Interviewer: What is the target?

Designer: The YcgL domain-containing protein XOO0428 from Xanthomonas oryzae pv. oryzae, possibly just one domain of it.

Interviewer: And the site? The starting binder is a helical miniprotein of 93 residues.

Target: MHAYVYKSQRKQDTFVYLATRDDFSGLPAEVQAQLAPFSFVLEVALTPERRLAQADVATVREALGKHGFYLQLPKTRVLAGECDYD

Starting binder: MSAMEKFLLKLVKPLVKKSEIDKILKEIDKAGEELLETGSVRIFLRGMRRIGRKYPGVKVMLKYLEKELAKGKLTAADITIKMRRVLEEIKKQ

Designer: Binder helices 2 and 5 lie against the target's strands and neighbouring loops. All structures and binding outcomes here are computed, and none has been measured.

Interviewer: Each round changes the current lead, initially the starting binder. First is R85A in helix 5, where Arg85 hydrogen-bonds to target Ser39. What is your verdict?

Designer: Neutral; predicted binding is flat, so the lead stays. Alanine makes no lasting contact, suggesting that the hydrogen bond contributes little.

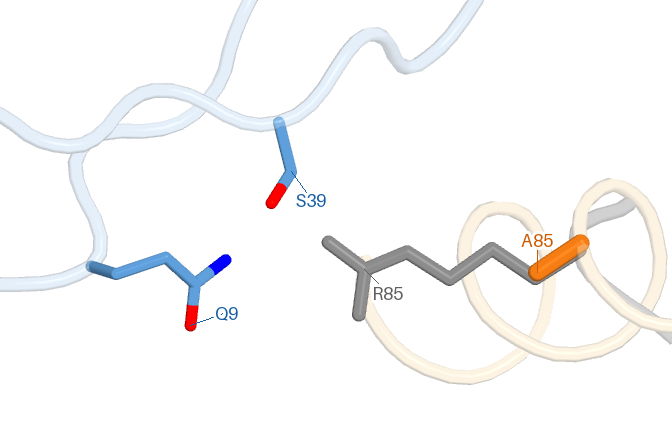
R85A near target Gln9 and Ser39, with the old side chain gray, the new one orange and target residues blue. Only one of the repeated predictions is pictured each time, with dashes for its possible hydrogen bonds; the text goes by what most predictions agree on, which may be fewer bonds.

Interviewer: Next, D78W with R84F. Asp78 forms a salt bridge with target Lys7, while Arg84 rests on target Phe40 and hydrogen-bonds to the Val41 backbone. Does this weaken binding?

Designer: Yes, the predicted interaction weakens, and no reliable pose emerges. Aromatic rings cannot supply the lost charges, a plausible cost, though either change could be responsible.

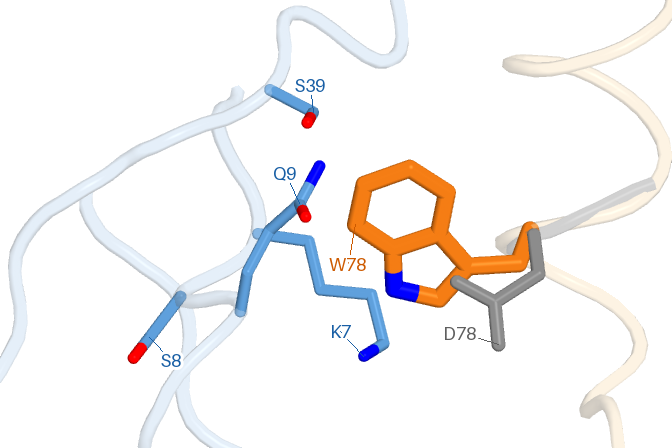
D78W laid onto the earlier design's pose, near target Lys7, Ser8, Gln9 and Ser39.

Interviewer: In helix 2, E33M with L36I. Glu33 touches target Val44 and pairs with Arg50. Leu36 sits against target Leu42 and Val44, with a backbone hydrogen bond to Ala53. Which binds more tightly, variant or lead?

Designer: The lead, by prediction. The variant's placement is uncertain. Methionine cannot form the salt bridge, and isoleucine's branch near the backbone may fit poorly.

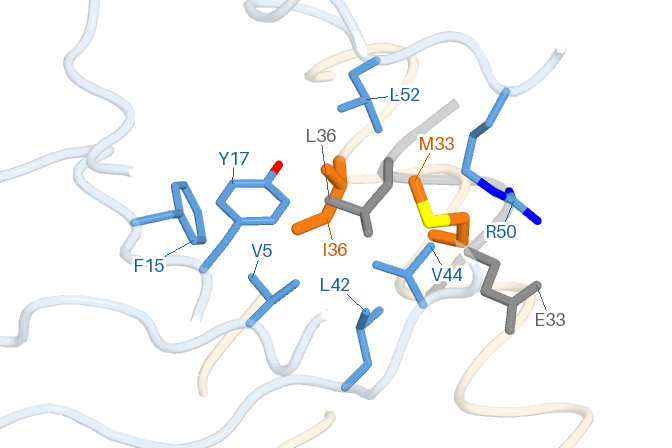
L36I and E33M near target Leu42, Val44 and Arg50.

Interviewer: How do you judge E37M with D78Q? Binder Glu37 bridges to target Arg50, and Asp78 to target Lys7.

Designer: Unfavourable; computed binding falls, without a dependable pose. Both changes remove a negative charge facing a positive one, which may explain it.

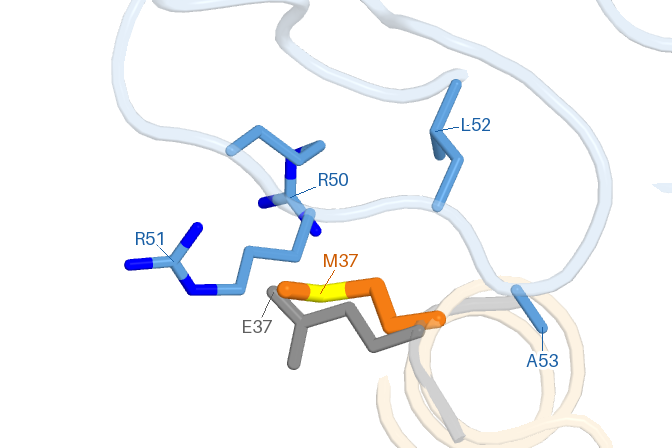
E37M laid onto the earlier design's pose, near target Arg50, Arg51, Leu52 and Ala53.

Interviewer: Now V12T, L36M and T80F. Val12 in helix 1 is off the interface, Leu36 meets target Leu42 and Val44, and Thr80 in helix 5 touches target Val41. Does binding suffer?

Designer: In the prediction, yes, and the docking becomes uncertain. Flexible methionine or bulky phenylalanine might upset the fit, but the effects can't be separated.

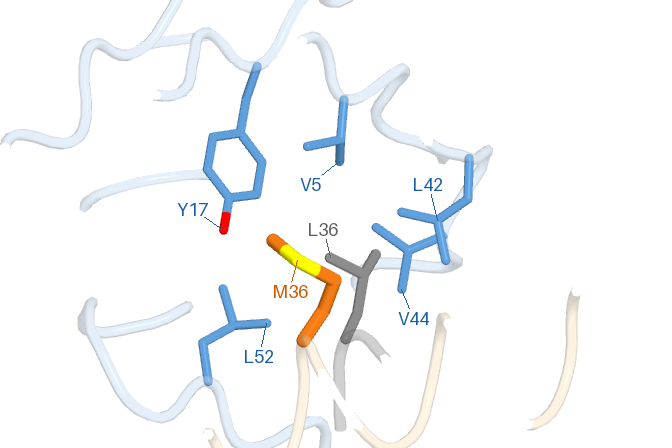
L36M near target Val5, Tyr17, Leu42, Val44 and Leu52.

Interviewer: Compare E33Q plus R84I with the lead. Glu33 pairs with target Arg50, and Arg84 engages target Phe40 and the Val41 backbone.

Designer: The lead is predicted to bind better, and the variant has no trustworthy pose. Glutamine keeps glutamate's shape without its charge, and isoleucine's side chain cannot donate a hydrogen bond. Either loss could matter.

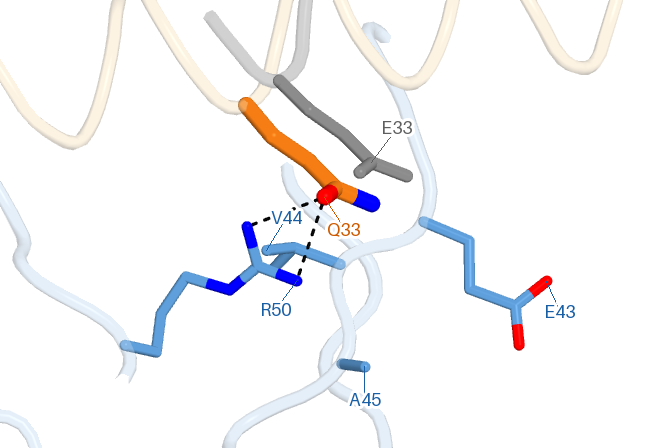
E33Q near target Glu43, Val44, Ala45 and Arg50.

Interviewer: Your verdict on G39A with I81L? Gly39, in a binder loop, grazes target Ala53. Ile81 in helix 5 nestles against target Lys7, Ser39 and Val41.

Designer: Unfavourable; modelled binding drops and the pose is unresolved. The loop may need glycine's flexibility, or the target may prefer isoleucine's shape.

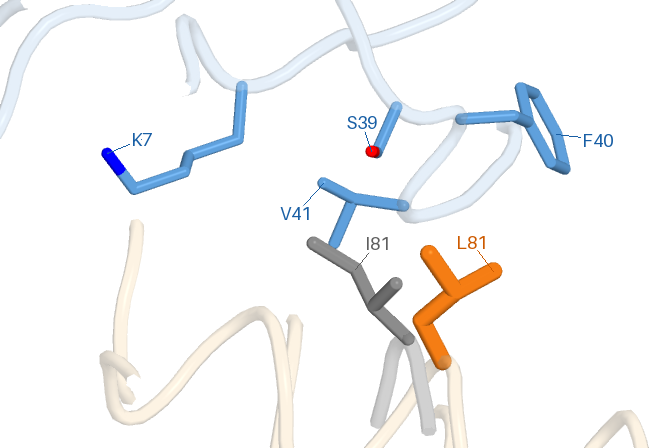
I81L near target Lys7, Ser39, Phe40 and Val41.

Interviewer: Then T80I alone, where threonine touches target Val41. Does that weaken the interaction?

Designer: No, it is predicted to tighten greatly, and this becomes the current lead. Ile80 meets the same valine. Isoleucine keeps threonine's branching but replaces the hydroxyl with hydrocarbon, probably a better match for that nonpolar neighbour.

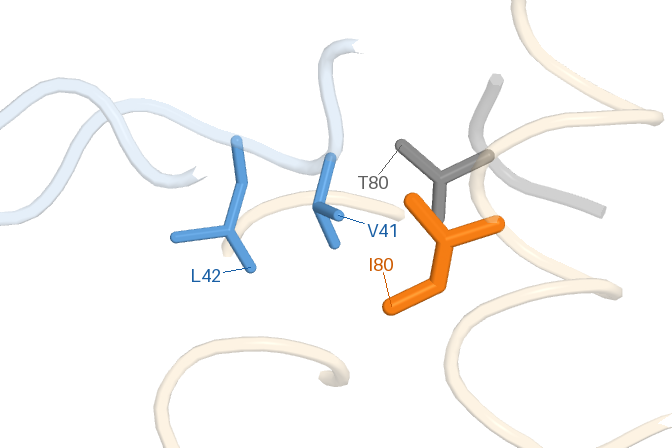
T80I near target Val41 and Leu42.

Interviewer: In helix 2, D29A with E33D. Asp29 brushes target Leu42, while Glu33 contacts target Val44 and Arg50. Which is tighter, this or the lead?

Designer: The lead, as modelled. Ala29 still brushes Leu42. Asp33 keeps the salt bridge and adds a backbone hydrogen bond with Arg50, and binder Arg84 gains one to the target's Phe40 backbone. But the Val44 contact goes, so glutamate's length may matter alongside its charge.

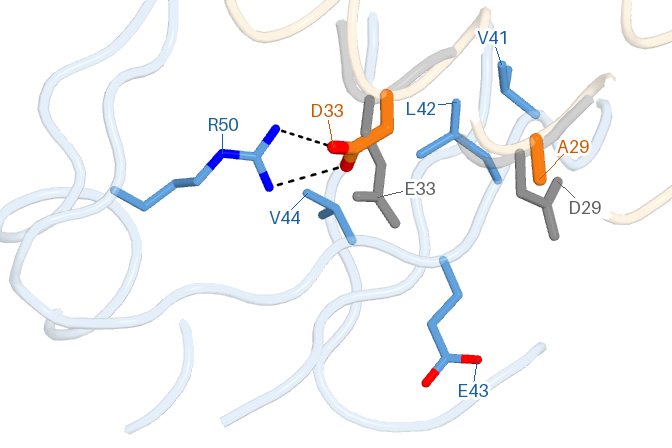
E33D and D29A near target Leu42, Val44 and Arg50.

Interviewer: What about A76V? Ala76 in helix 5 has no lasting contact with the target.

Designer: Unfavourable; predicted binding goes down. Valine makes no lasting contact either, so the contacts don't explain it. Valine does generally suit helices less well than alanine.

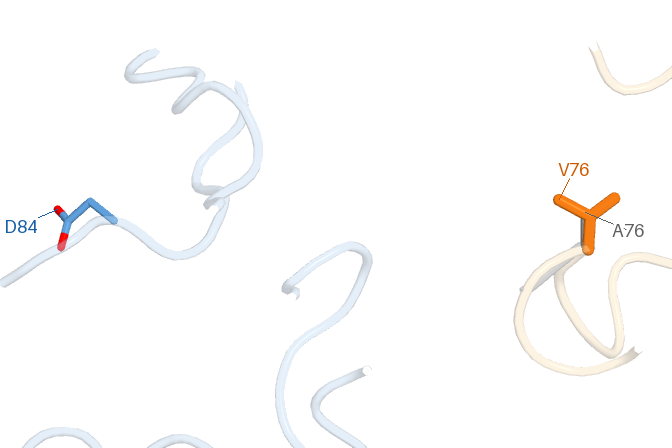
A76V near target Asp84.

Interviewer: Do L36I and I81A weaken binding? Leu36 lies against target Leu42 and Val44, and Ile81 against target Lys7, Ser39 and Val41.

Designer: Yes, sharply in the prediction, leaving no credible pose. Alanine probably leaves a gap where isoleucine sat, though L36I may share the blame.

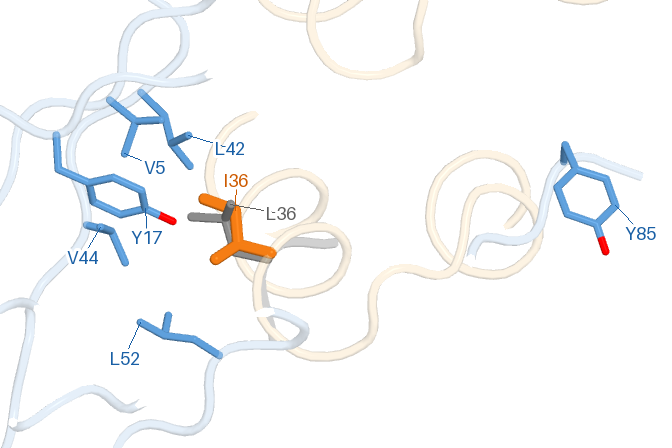
L36I near target Val5, Tyr17, Leu42, Val44 and Leu52.

Interviewer: Set Y55W with T75S against the lead. Both are in binder loops, with Tyr55 off the interface and Thr75 skimming target Lys7 and Asp13.

Designer: The variant is expected to bind more tightly, and both changes carry forward. Trp55 stays off the interface and Ser75 only skims Lys7, so the contacts offer no clear reason.

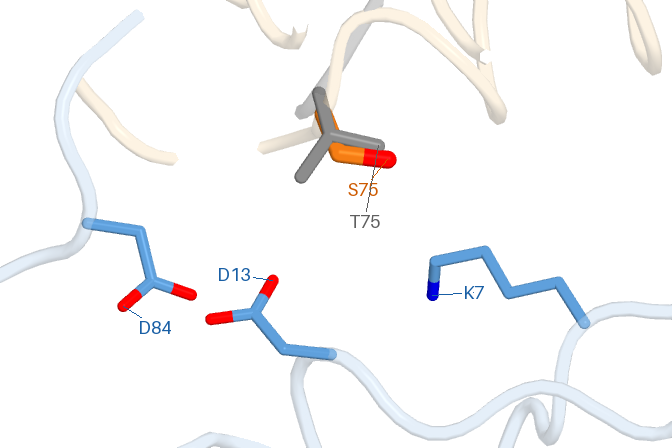
T75S near target Lys7, Asp13 and Asp84.

Interviewer: How do you rate E37A with I80Y? Glu37 pairs with target Arg50 and shares a backbone hydrogen bond with Ala53. Ile80 rests on target Val41.

Designer: Strongly unfavourable; computed binding falls far, with no settled pose. Alanine gives up the charge, and tyrosine may be too large beside Val41.

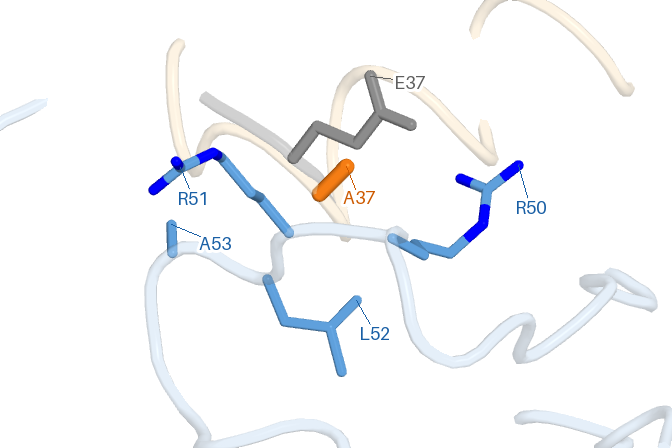
E37A laid onto the earlier design's pose, near target Arg50, Arg51, Leu52 and Ala53.

Interviewer: Next come I51V, K59A and K92S, in helices 3, 4 and 5. None of the old residues holds a target contact. Is binding weakened?

Designer: No, the predicted interaction tightens, and all three join the lead. The new residues make no steady contacts either. An indirect effect through the binder's fold or charge is possible, but that is a guess.

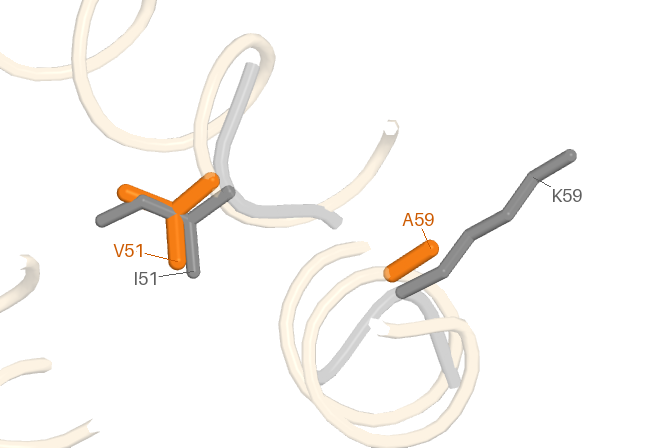
I51V and K59A, with no target residue close enough to draw.

Interviewer: Y64E with S75E: Tyr64 in helix 4 is off the interface, and Ser75 grazes target Lys7. Does the variant or the lead bind better?

Designer: The variant, by prediction, so it takes over. Glu75 lies against target Lys7 and Gln12, forms a salt bridge with Lys7 and hydrogen-bonds to the Asp13 backbone. Binder Asp78 gains a hydrogen bond to target Gln9. These gains seem to outweigh repulsion from Asp13 and the loss of binder Leu36's contact with Val44 and binder Ala77's with Val41. Glu64 touches no target residue steadily, but may contribute.

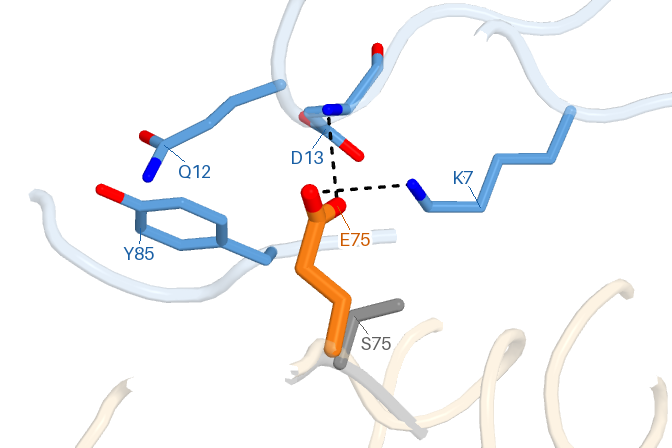
S75E near target Lys7, Gln12, Asp13 and Tyr85.

Interviewer: Your verdict on R85K? Arg85 still hydrogen-bonds to target Ser39.

Designer: Neutral; modelled binding is essentially unchanged, and arginine stays. Lysine loses the bond, as alanine does, which again suggests it is dispensable.

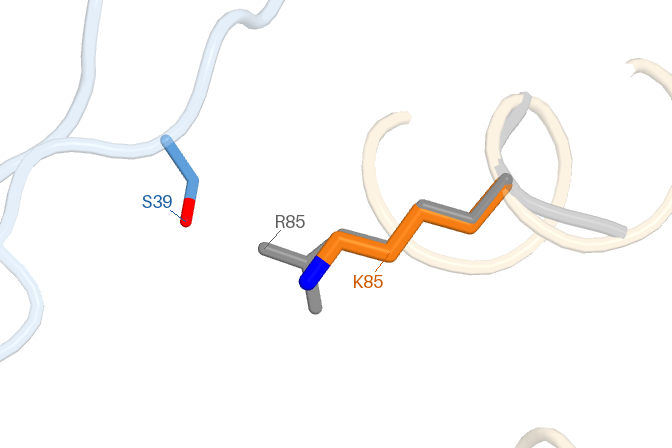
R85K near target Ser39.

Interviewer: Now E33M, L36T and E75D. Glu33 meets target Val44 and Arg50, Leu36 bonds to target Ala53 through its backbone, and Glu75 engages target Lys7, Gln12 and Asp13. Do these loosen binding?

Designer: Yes, the predicted loss is large. Met33 has only glancing contacts and no salt bridge, while Thr36 keeps the backbone bond. Asp75 still pairs with Lys7 and sits near Asp13's like charge, but loses the packing and hydrogen bond, probably for lack of reach. Binder Asp78 also lets go of Gln9, although Ala77 regains Val41.

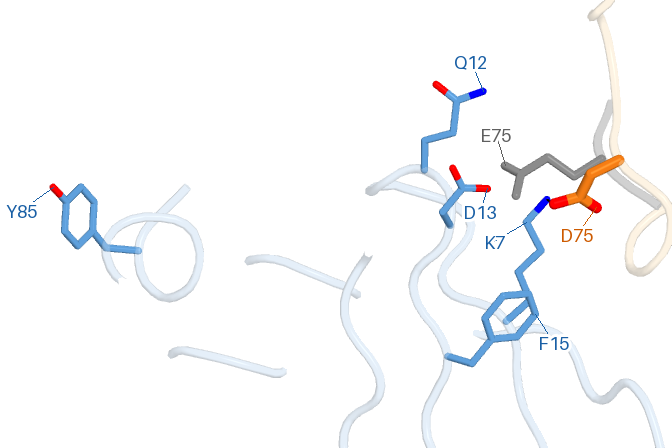
E75D near target Lys7, Gln12, Asp13, Phe15 and Tyr85.

Interviewer: Compare I80F plus I81V with the lead. Both isoleucines touch target Val41, and Ile81 also reaches target Lys7 and Ser39.

Designer: The lead is predicted to be far tighter. Phe80 reaches target Val41 and Leu42, and binder Ala77 picks up Lys7, but Val81 retains only Ser39 and binder Asp78 loses Gln9. A larger residue beside a smaller one may seat the helix differently.

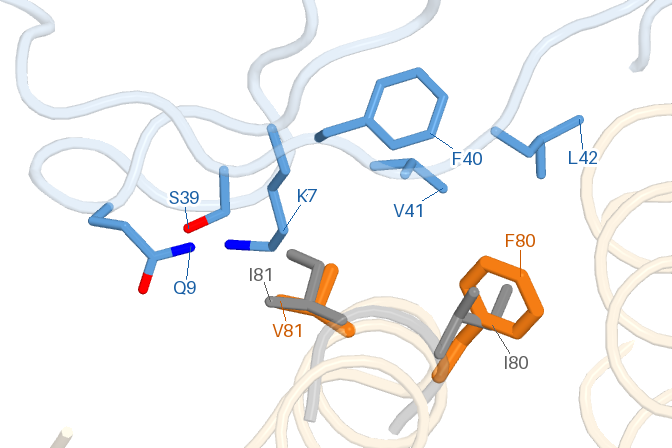
I81V and I80F near target Lys7, Ser39, Val41 and Leu42.

Interviewer: How do you judge D29Y with D78Q? Asp29 brushes target Val41 and Leu42. Asp78 pairs with target Lys7 and hydrogen-bonds to Gln9.

Designer: Unfavourable; expected binding goes down. Tyr29 settles against Leu42, binder Ala77 gains Val41, and binder Arg84 bonds to the Phe40 backbone. Gln78 keeps Gln9, but both it and binder Ile81 lose Lys7. The added contacts apparently don't compensate.

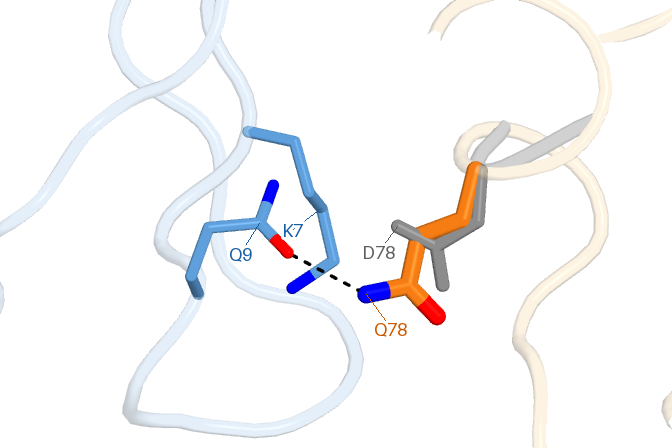
D78Q near target Lys7 and Gln9.

Interviewer: Which design is best overall?

Designer: The current lead, carrying I51V, Y55W, K59A, Y64E, T75E, T80I and K92S. It is predicted to bind far better than the start, with a confidently modelled interface.

Final binder: MSAMEKFLLKLVKPLVKKSEIDKILKEIDKAGEELLETGSVRIFLRGMRRVGRKWPGVAVMLKELEKELAKGKLEAADIIIKMRRVLEEIKSQ

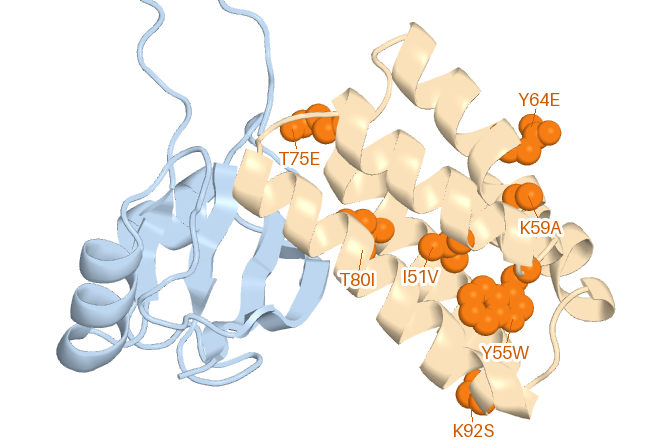
The final complex, with the target pale blue, the binder pale orange and side chains that differ from the start as orange spheres.

Interviewer: So what does this target want from a binder?

Designer: The predictions favour a snug nonpolar centre flanked by acidic side chains. Isoleucines at binder positions 80 and 81 cover target Val41, and T80I is the clearest single gain. Glu33 and Glu37 face target Arg50, while Glu75 and Asp78 face target Lys7. Binder Leu36 bonds backbone to backbone with target Ala53, Ala77 rests on Phe15, and Arg84 holds Phe40 and the Val41 backbone. Position 85 tolerates alanine or lysine.

They disfavour valine at 76, and designs that neutralise those acids, shorten the glutamates at 33 or 75, put an aromatic ring at 80, or replace Leu36, Ile81 or Arg84. Apart from A76V, those changes come in combinations, so the cost of each remains an inference.